Client: The target is a DUF1772-domain-containing protein from leotiomyceta: MAPTGLVSLAQWAGIVVPSIYTGMTLQDSLAVGTFLAYAQPKTLAKQWLHMYQRGPYWVIPTVVVSAVSNGYLAWHSSGGPDSTQRNAYIIGAAIAWSVLPTTFVYFEPGINGACKWKVQSLLATEGFSMPKFNGIPSSVRHSATPATKAWAEKLSMKELVEMWERRNHGRWVVSLLAAAVSGYATFCL

The starting binder is: SKKKIKKIIKKIIKVIAEIDKLKKELSPLYGVLGRIEEKLDETGGGYPDAEEDEKEVKKLEKEIEKLRKKIIKKAKKLIKLILKLL

This is the structural model for those sequences.
Amino acid sequence: MAPTGLVSLAQWAGIVVPSIYTGMTLQDSLAVGTFLAYAQPKTLAKQWLHMYQRGPYWVIPTVVVSAVSNGYLAWHSSGGPDSTQRNAYIIGAAIAWSVLPTTFVYFEPGINGACKWKVQSLLATEGFSMPKFNGIPSSVRHSATPATKAWAEKLSMKELVEMWERRNHGRWVVSLLAAAVSGYATFCL
Amino acid sequence: SKKKIKKIIKKIIKVIAEIDKLKKELSPLYGVLGRIEEKLDETGGGYPDAEEDEKEVKKLEKEIEKLRKKIIKKAKKLIKLILKLL
């Protein structure tokens, strides 16, 4: 009873959770397009910052649930002479987990960091500032390298947010792949 | 079947490429629009060409809307293709 029920729950989570993430991330791109088309510079800065700082509340739980579900299924699928199903679940877990390192290594020092500097620049007249980087990545602190900070000096907020949207495509693609691999392991292997 | 899934994946890749092309067409429009808007915001429109720049903003907004509508149409097609895999 318990192993069957828990296995079923993990199988559902390993497909459904990353599929929901995929849909939400793709819809973010659609919604941001409306903001880019019409929002004035300071409004866009505020909208982007609030969206960015709220992302971890749902992104992190969905990544963790997806990765843990696939990891559990890999562990549960251990045994027998053919390890193909186990290996597929391991791959699904790795794909799901990869969203977080990519965010911290690529996005935070890159486009996210540049956008945070531009938000500070546009909103400085309203008294807004963000603390300097203190060694730990955070959505409330600066994170750009000197090179990517220079993007905030050269580009408009619309250019930076458009670049953010374009680079963010990889996240829904990765999550869709995680769902597909998990589904393949569950229904085909 | 493997053959049906492969065809759907090929179509997905093609639609993603089409969306990317449209976004590359948008990028310079956002560049010009954003820079004019920031100039108007900083100055309050207190410079000789401000009326001409405001007309350019409206022109750019129309062109951006046209391209955004094309992207939305492609994104709807993409969602339908993804659903066929599920």

Consultant: All structures and binding outcomes here are predictions, with no measurements behind them.

Client: What does Leu33Ala+Ile82Arg do to the binder?

Consultant: Predicted binding is greatly reduced, so the start remains the incumbent. Leu33, in the binder's first helix, rests against target Lys158, while Ile82, in the second, has no consistent target contact. The variant cannot be placed reliably, and neither edit can be blamed alone.

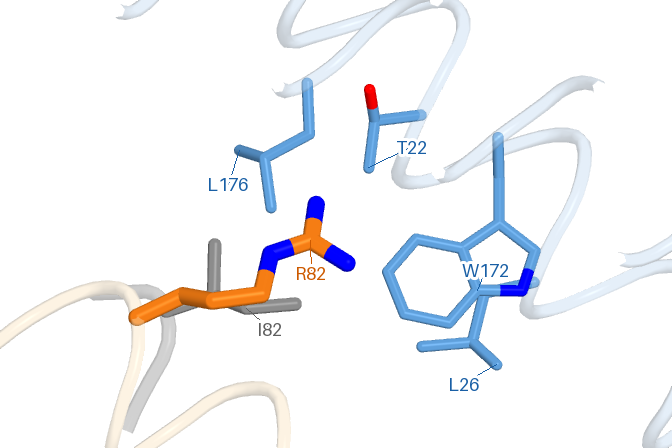
Ile82Arg is laid onto the earlier design's pose near target Thr22, Leu26, Trp172 and Leu176, with the old side chain gray, the new one orange and target residues blue. These views use one predicted model apiece and draw its polar contacts as dashes; only those that persist from model to model count as bonds in the text.

Client: What about Asp41Glu?

Consultant: It comes out ahead in the prediction and becomes the incumbent. Asp41, in the first helix, only grazes target Lys42. Glu41 sits against target Pro41 and Lys42 and hydrogen-bonds to the latter's backbone. The extra methylene probably gives the same charged group the reach it needs.

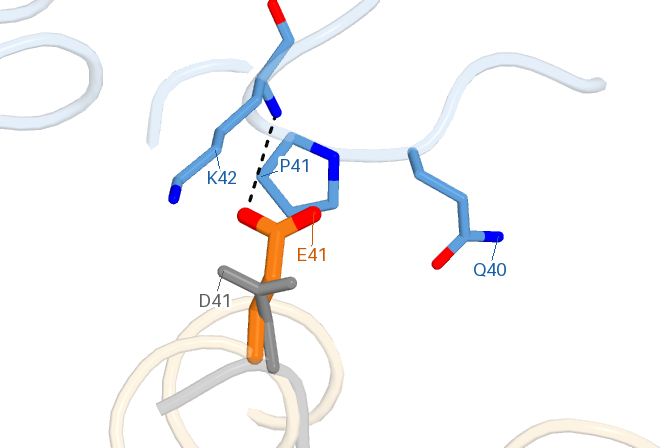
Asp41Glu is shown with target Gln40, Pro41 and Lys42.

Client: How does Tyr30Phe+Arg35Tyr fare?

Consultant: It underperforms in silico and is dropped. In the first helix, Tyr30 lies against target Leu36 and Ala37, whereas Phe30 meets Leu36, Lys158 and Glu162. Binder Arg35 forms a salt bridge with target Glu159, but Tyr35 merely brushes Ser156. Losing that charge pair may be the cost, though the missing Tyr30 hydroxyl could also matter.

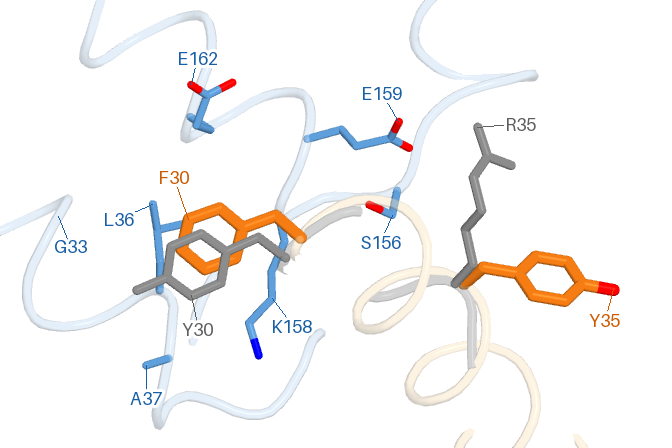
Tyr30Phe+Arg35Tyr is shown with target Leu36, Ala37, Ser156, Lys158, Glu159 and Glu162.

Client: And Lys24Asp+Leu33Gln?

Consultant: Predicted binding is improved, and both first-helix edits carry forward. Lys24 has no lasting partner, while Asp24 forms a salt bridge with target Arg166. Gln33 turns leucine's now marginal touch on target Lys158 into a hydrogen bond. Binder Asp20 and Lys23 also engage Arg166, although binder Glu65 loses its hydrogen bond to target Tyr38. Both new side chains plausibly suit their positive neighbours, but their contributions cannot be separated.

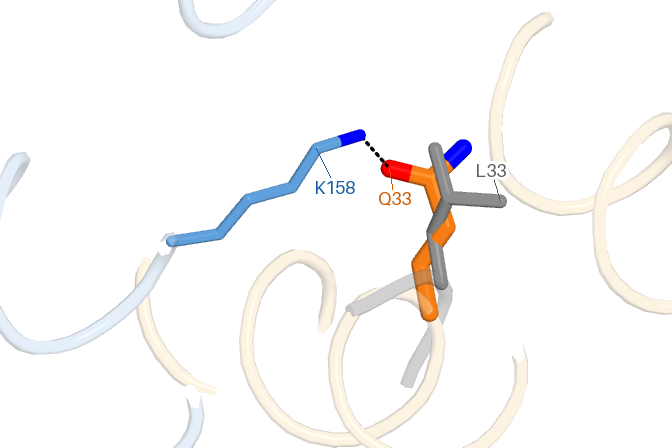
Leu33Gln is shown with target Lys158.

Client: What happens with Tyr30Lys?

Consultant: It falls far behind the incumbent in the prediction. Tyr30 nestles against target Leu36, Lys158 and Glu162 and makes a backbone hydrogen bond to Ser156. With lysine, no dependable binding arrangement emerges. A flexible, positive chain probably replaces the ring's broad surface poorly, especially beside target Lys158.

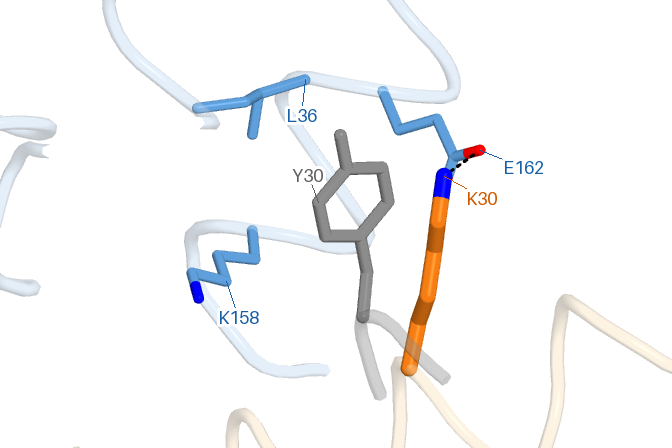
Tyr30Lys is shown with target Leu36, Lys158 and Glu162.

Client: How does Glu41Leu compare?

Consultant: Predicted binding is essentially unchanged, so Glu41 stays. Leucine still fits against target Pro41 and Lys42 but lacks the hydrogen bond to the backbone. Reaching that surface may matter more than charge, although contacts also shift elsewhere.

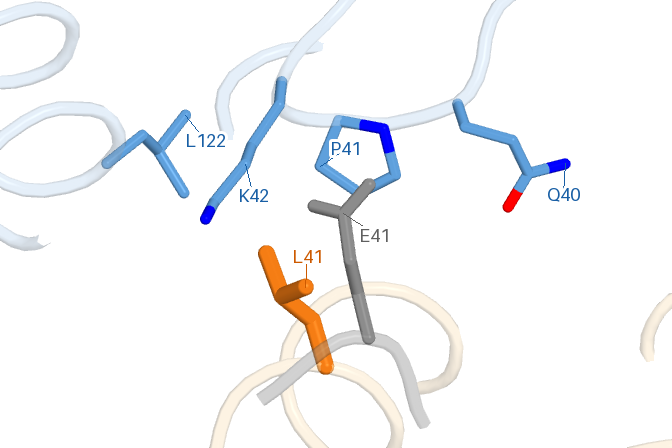
Glu41Leu is shown with target Gln40, Pro41, Lys42 and Leu122.

Client: What does Gly34Trp do?

Consultant: It underperforms heavily in silico. Gly34, in the first helix, lightly touches target Ser156 and Lys158, and the variant's placement is uncertain. Glycine has no side chain, so it probably permits a close approach that tryptophan blocks.

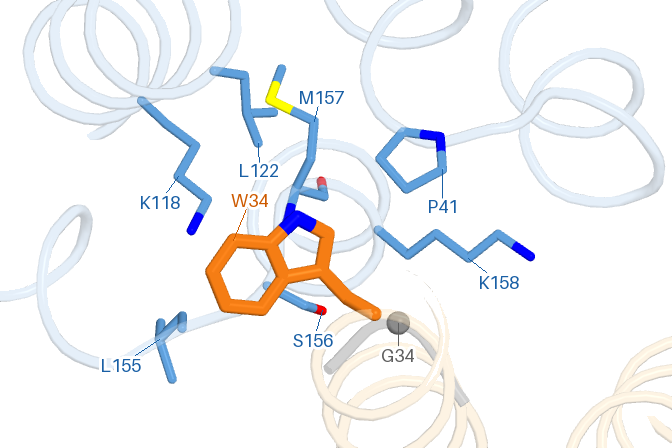
Gly34Trp is laid onto the earlier design's pose near target Pro41, Lys118, Ser156, Met157 and Lys158.

Client: Suppose the step is Tyr30Trp+Arg68Leu?

Consultant: Predicted binding is sharply reduced. Trp30 keeps target Leu36 and Glu162 but loses tyrosine's contacts with Lys158 and Ser156. In the second helix, Leu68 exchanges a faint touch on target Gly33 for one on Ala37. Binder Asp20 and Lys23 also lose contacts with target Arg166. The larger ring may displace the first helix, but this step does not isolate it.

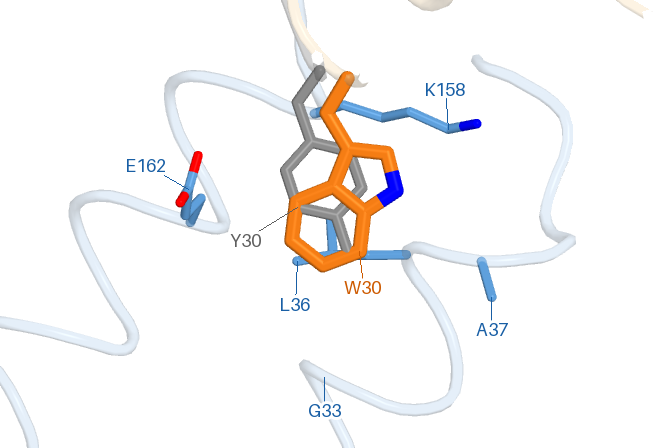
Tyr30Trp is shown with target Gly33, Leu36, Ala37, Lys158 and Glu162.

Client: What about Glu38Ile+Arg68Lys?

Consultant: The pair lands far behind in the prediction, without a trustworthy complex. Glu38, in the first helix, forms a salt bridge with target Lys118, hydrogen-bonds to the Met157 backbone and lies against Pro41, Leu122 and Ser156. Isoleucine's side chain can make neither polar interaction. That seems the likelier cause, since binder Arg68 only skims target Gly33 and lysine keeps its charge, but the edits are not separated.

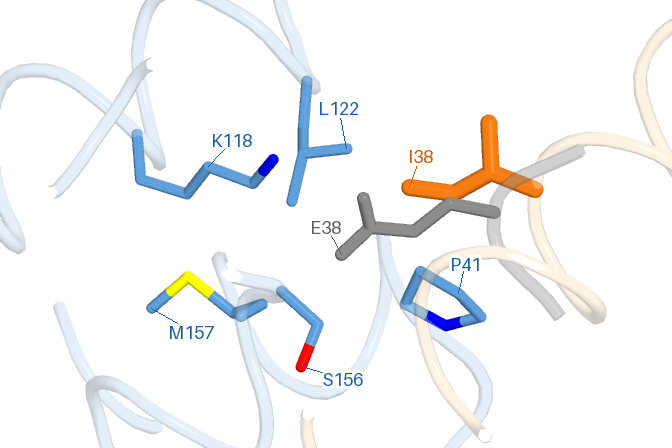
Glu38Ile is laid onto the earlier design's pose near target Pro41, Lys118, Leu122, Ser156 and Met157.

Client: And Asp20Gln?

Consultant: It comes out about level in the prediction, and the incumbent keeps Asp20. This first-helix position goes from a salt bridge with target Arg166 to a glancing contact. The bridge appears dispensable, perhaps because binder Asp24 also pairs with that arginine.

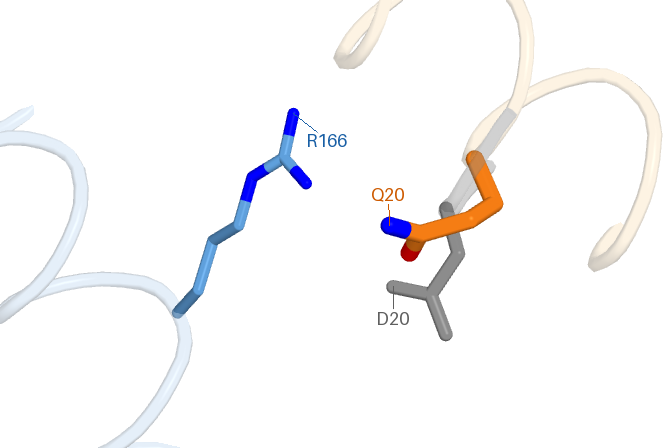
Asp20Gln is shown with target Arg166.

Client: How does Gly31Arg+Glu37Arg fare?

Consultant: It underperforms by a wide margin in silico, with no reliable placement. In the first helix, Gly31 grazes target Ser156 and Glu159, while Glu37 rests on target Pro41 and forms a salt bridge with Lys158. Arg31 could crowd the interface, and Arg37 could repel the lysine. Either or both may be responsible.

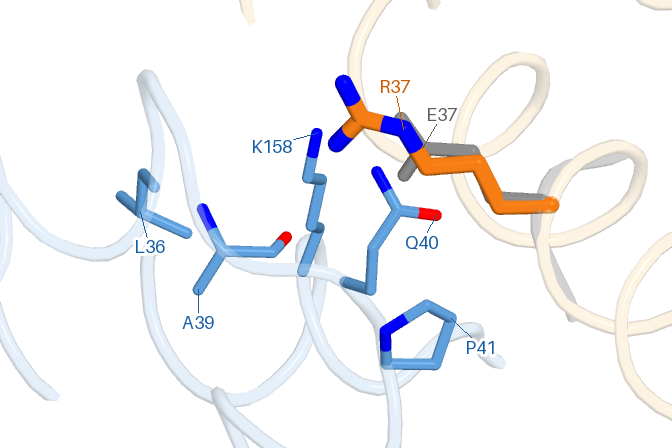
Glu37Arg is laid onto the earlier design's pose near target Leu36, Gln40, Pro41 and Lys158.

Client: What does Gly31Tyr give?

Consultant: Predicted binding is greatly reduced. Tyrosine lies against target Glu159, which glycine hardly touches, so the contacts alone do not explain the loss. Bulk here may keep the helix from seating properly.

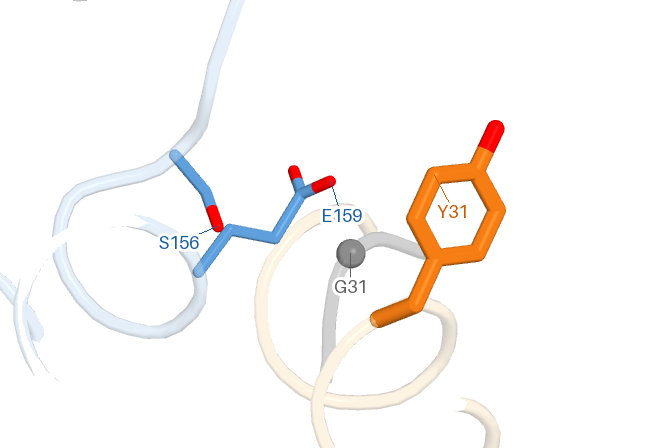
Gly31Tyr is shown with target Ser156 and Glu159.

Client: And Glu37Tyr?

Consultant: It comes out behind in the prediction. Tyr37 contacts target Gln40, Pro41 and Lys158, but the salt bridge to Lys158 is gone. Binder Arg68 also gains contacts with target Gly33 and Ala37. The added contacts apparently do not repay the lost charge pair.

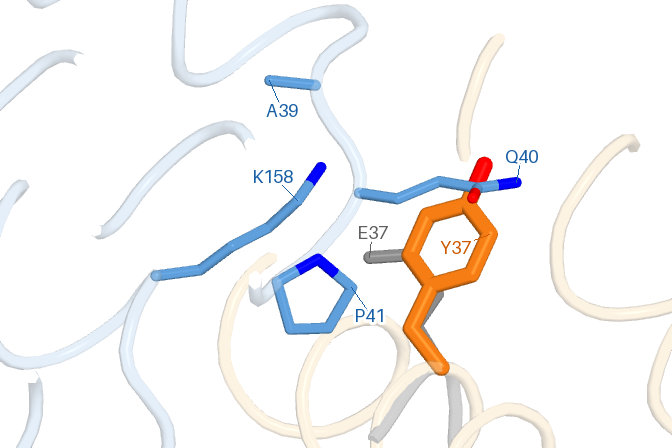
Glu37Tyr is shown with target Ala39, Gln40, Pro41 and Lys158.

Client: What happens with Gly34Thr?

Consultant: Predicted binding is steeply reduced. Glycine's light contact with target Ser156 and Lys158 gives way to an uncertain complex. As with tryptophan, crowding is a plausible cause, suggesting that even a modest branched side chain is too much.

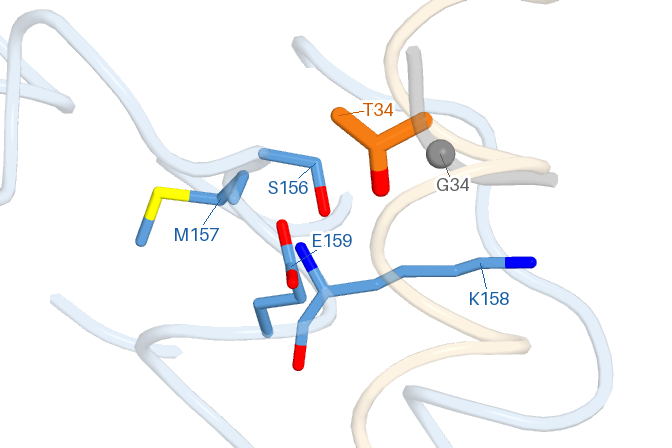
Gly34Thr is laid onto the earlier design's pose near target Ser156, Met157, Lys158 and Glu159.

Client: How about Glu37Met+Glu38Asn?

Consultant: This pair strongly underperforms in silico and cannot be positioned with confidence. The edits remove the charges that pair with target Lys158 and Lys118, and the shorter asparagine may miss the target's Met157 backbone. That fits an important role for these glutamates without showing each one's share.

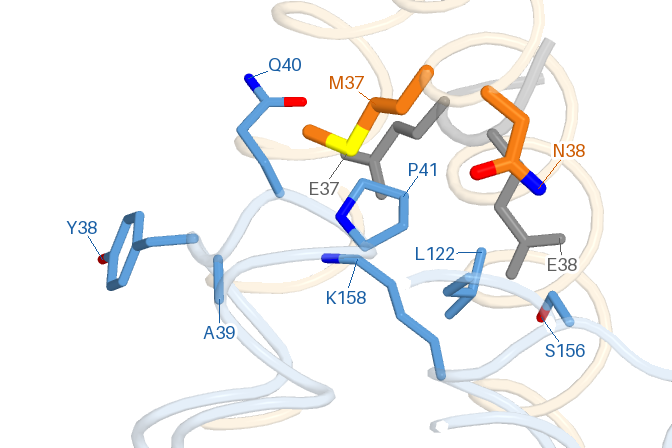
Glu37Met+Glu38Asn is shown with target Gln40, Pro41, Leu122, Ser156 and Lys158.

Client: What does Lys23Arg do?

Consultant: It outperforms the incumbent in silico and replaces it. Lys23, in the first helix, leans on target Arg166. Arg23 keeps that contact and adds salt bridges to target Glu162 and Glu165, probably because its broad guanidinium group can span neighbouring carboxylates. Binder Arg68 also pairs with Glu165, and binder Asp20 gains a backbone hydrogen bond to Arg166.

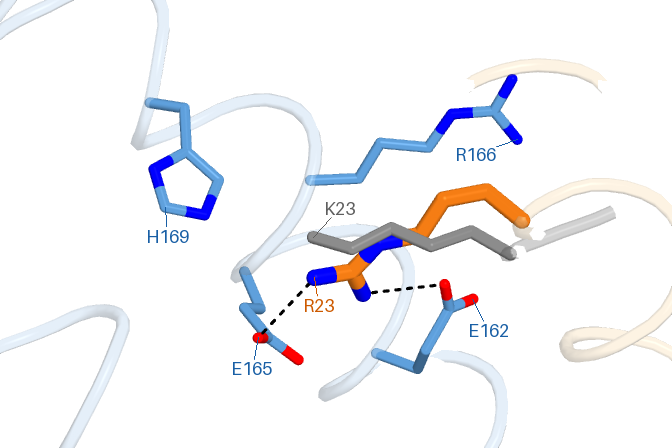
Lys23Arg is shown with target Glu162, Glu165, Arg166 and His169.

Client: Which design is best overall?

Consultant: Lys23Arg+Lys24Asp+Leu33Gln+Asp41Glu, which comes out far ahead of the start in the prediction: SKKKIKKIIKKIIKVIAEIDKLRDELSPLYGVQGRIEEKLEETGGGYPDAEEDEKEVKKLEKEIEKLRKKIIKKAKKLIKLILKLL

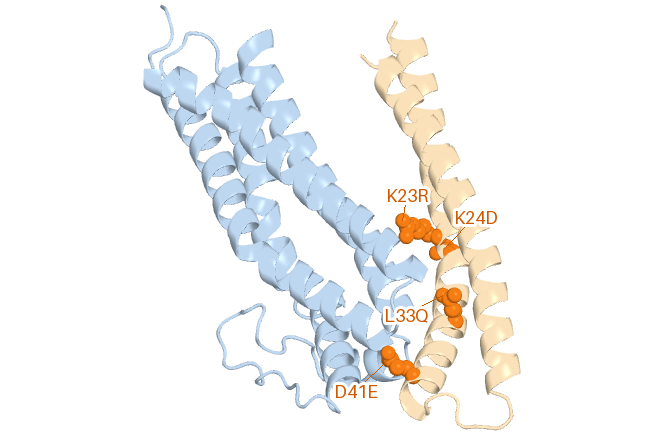
The whole final complex shows the target in pale blue, the binder in pale orange and side chains that differ from the start as orange spheres.

Client: What does this target want from a binder?

Consultant: The predictions favor a closely seated first helix with charges matched to the target's. Binder Glu37 and Glu38 meet target Lys158 and Lys118, while binder Arg23 meets target Glu162 and Glu165, supported by Arg68 from the second helix. Asp24 and Gln33 are favored as a pair, facing target Arg166 and Lys158. Binder position 30 does best with tyrosine among the variants tried. Position 41 accepts glutamate or leucine against target Pro41 and Lys42, and position 20 tolerates losing its charge.

The predictions argue against adding bulk at binder Gly31 or Gly34, putting lysine at position 30, or removing the negative charges at 37 and 38. Keeping binder Arg35 also looks prudent, though that evidence comes from a paired edit.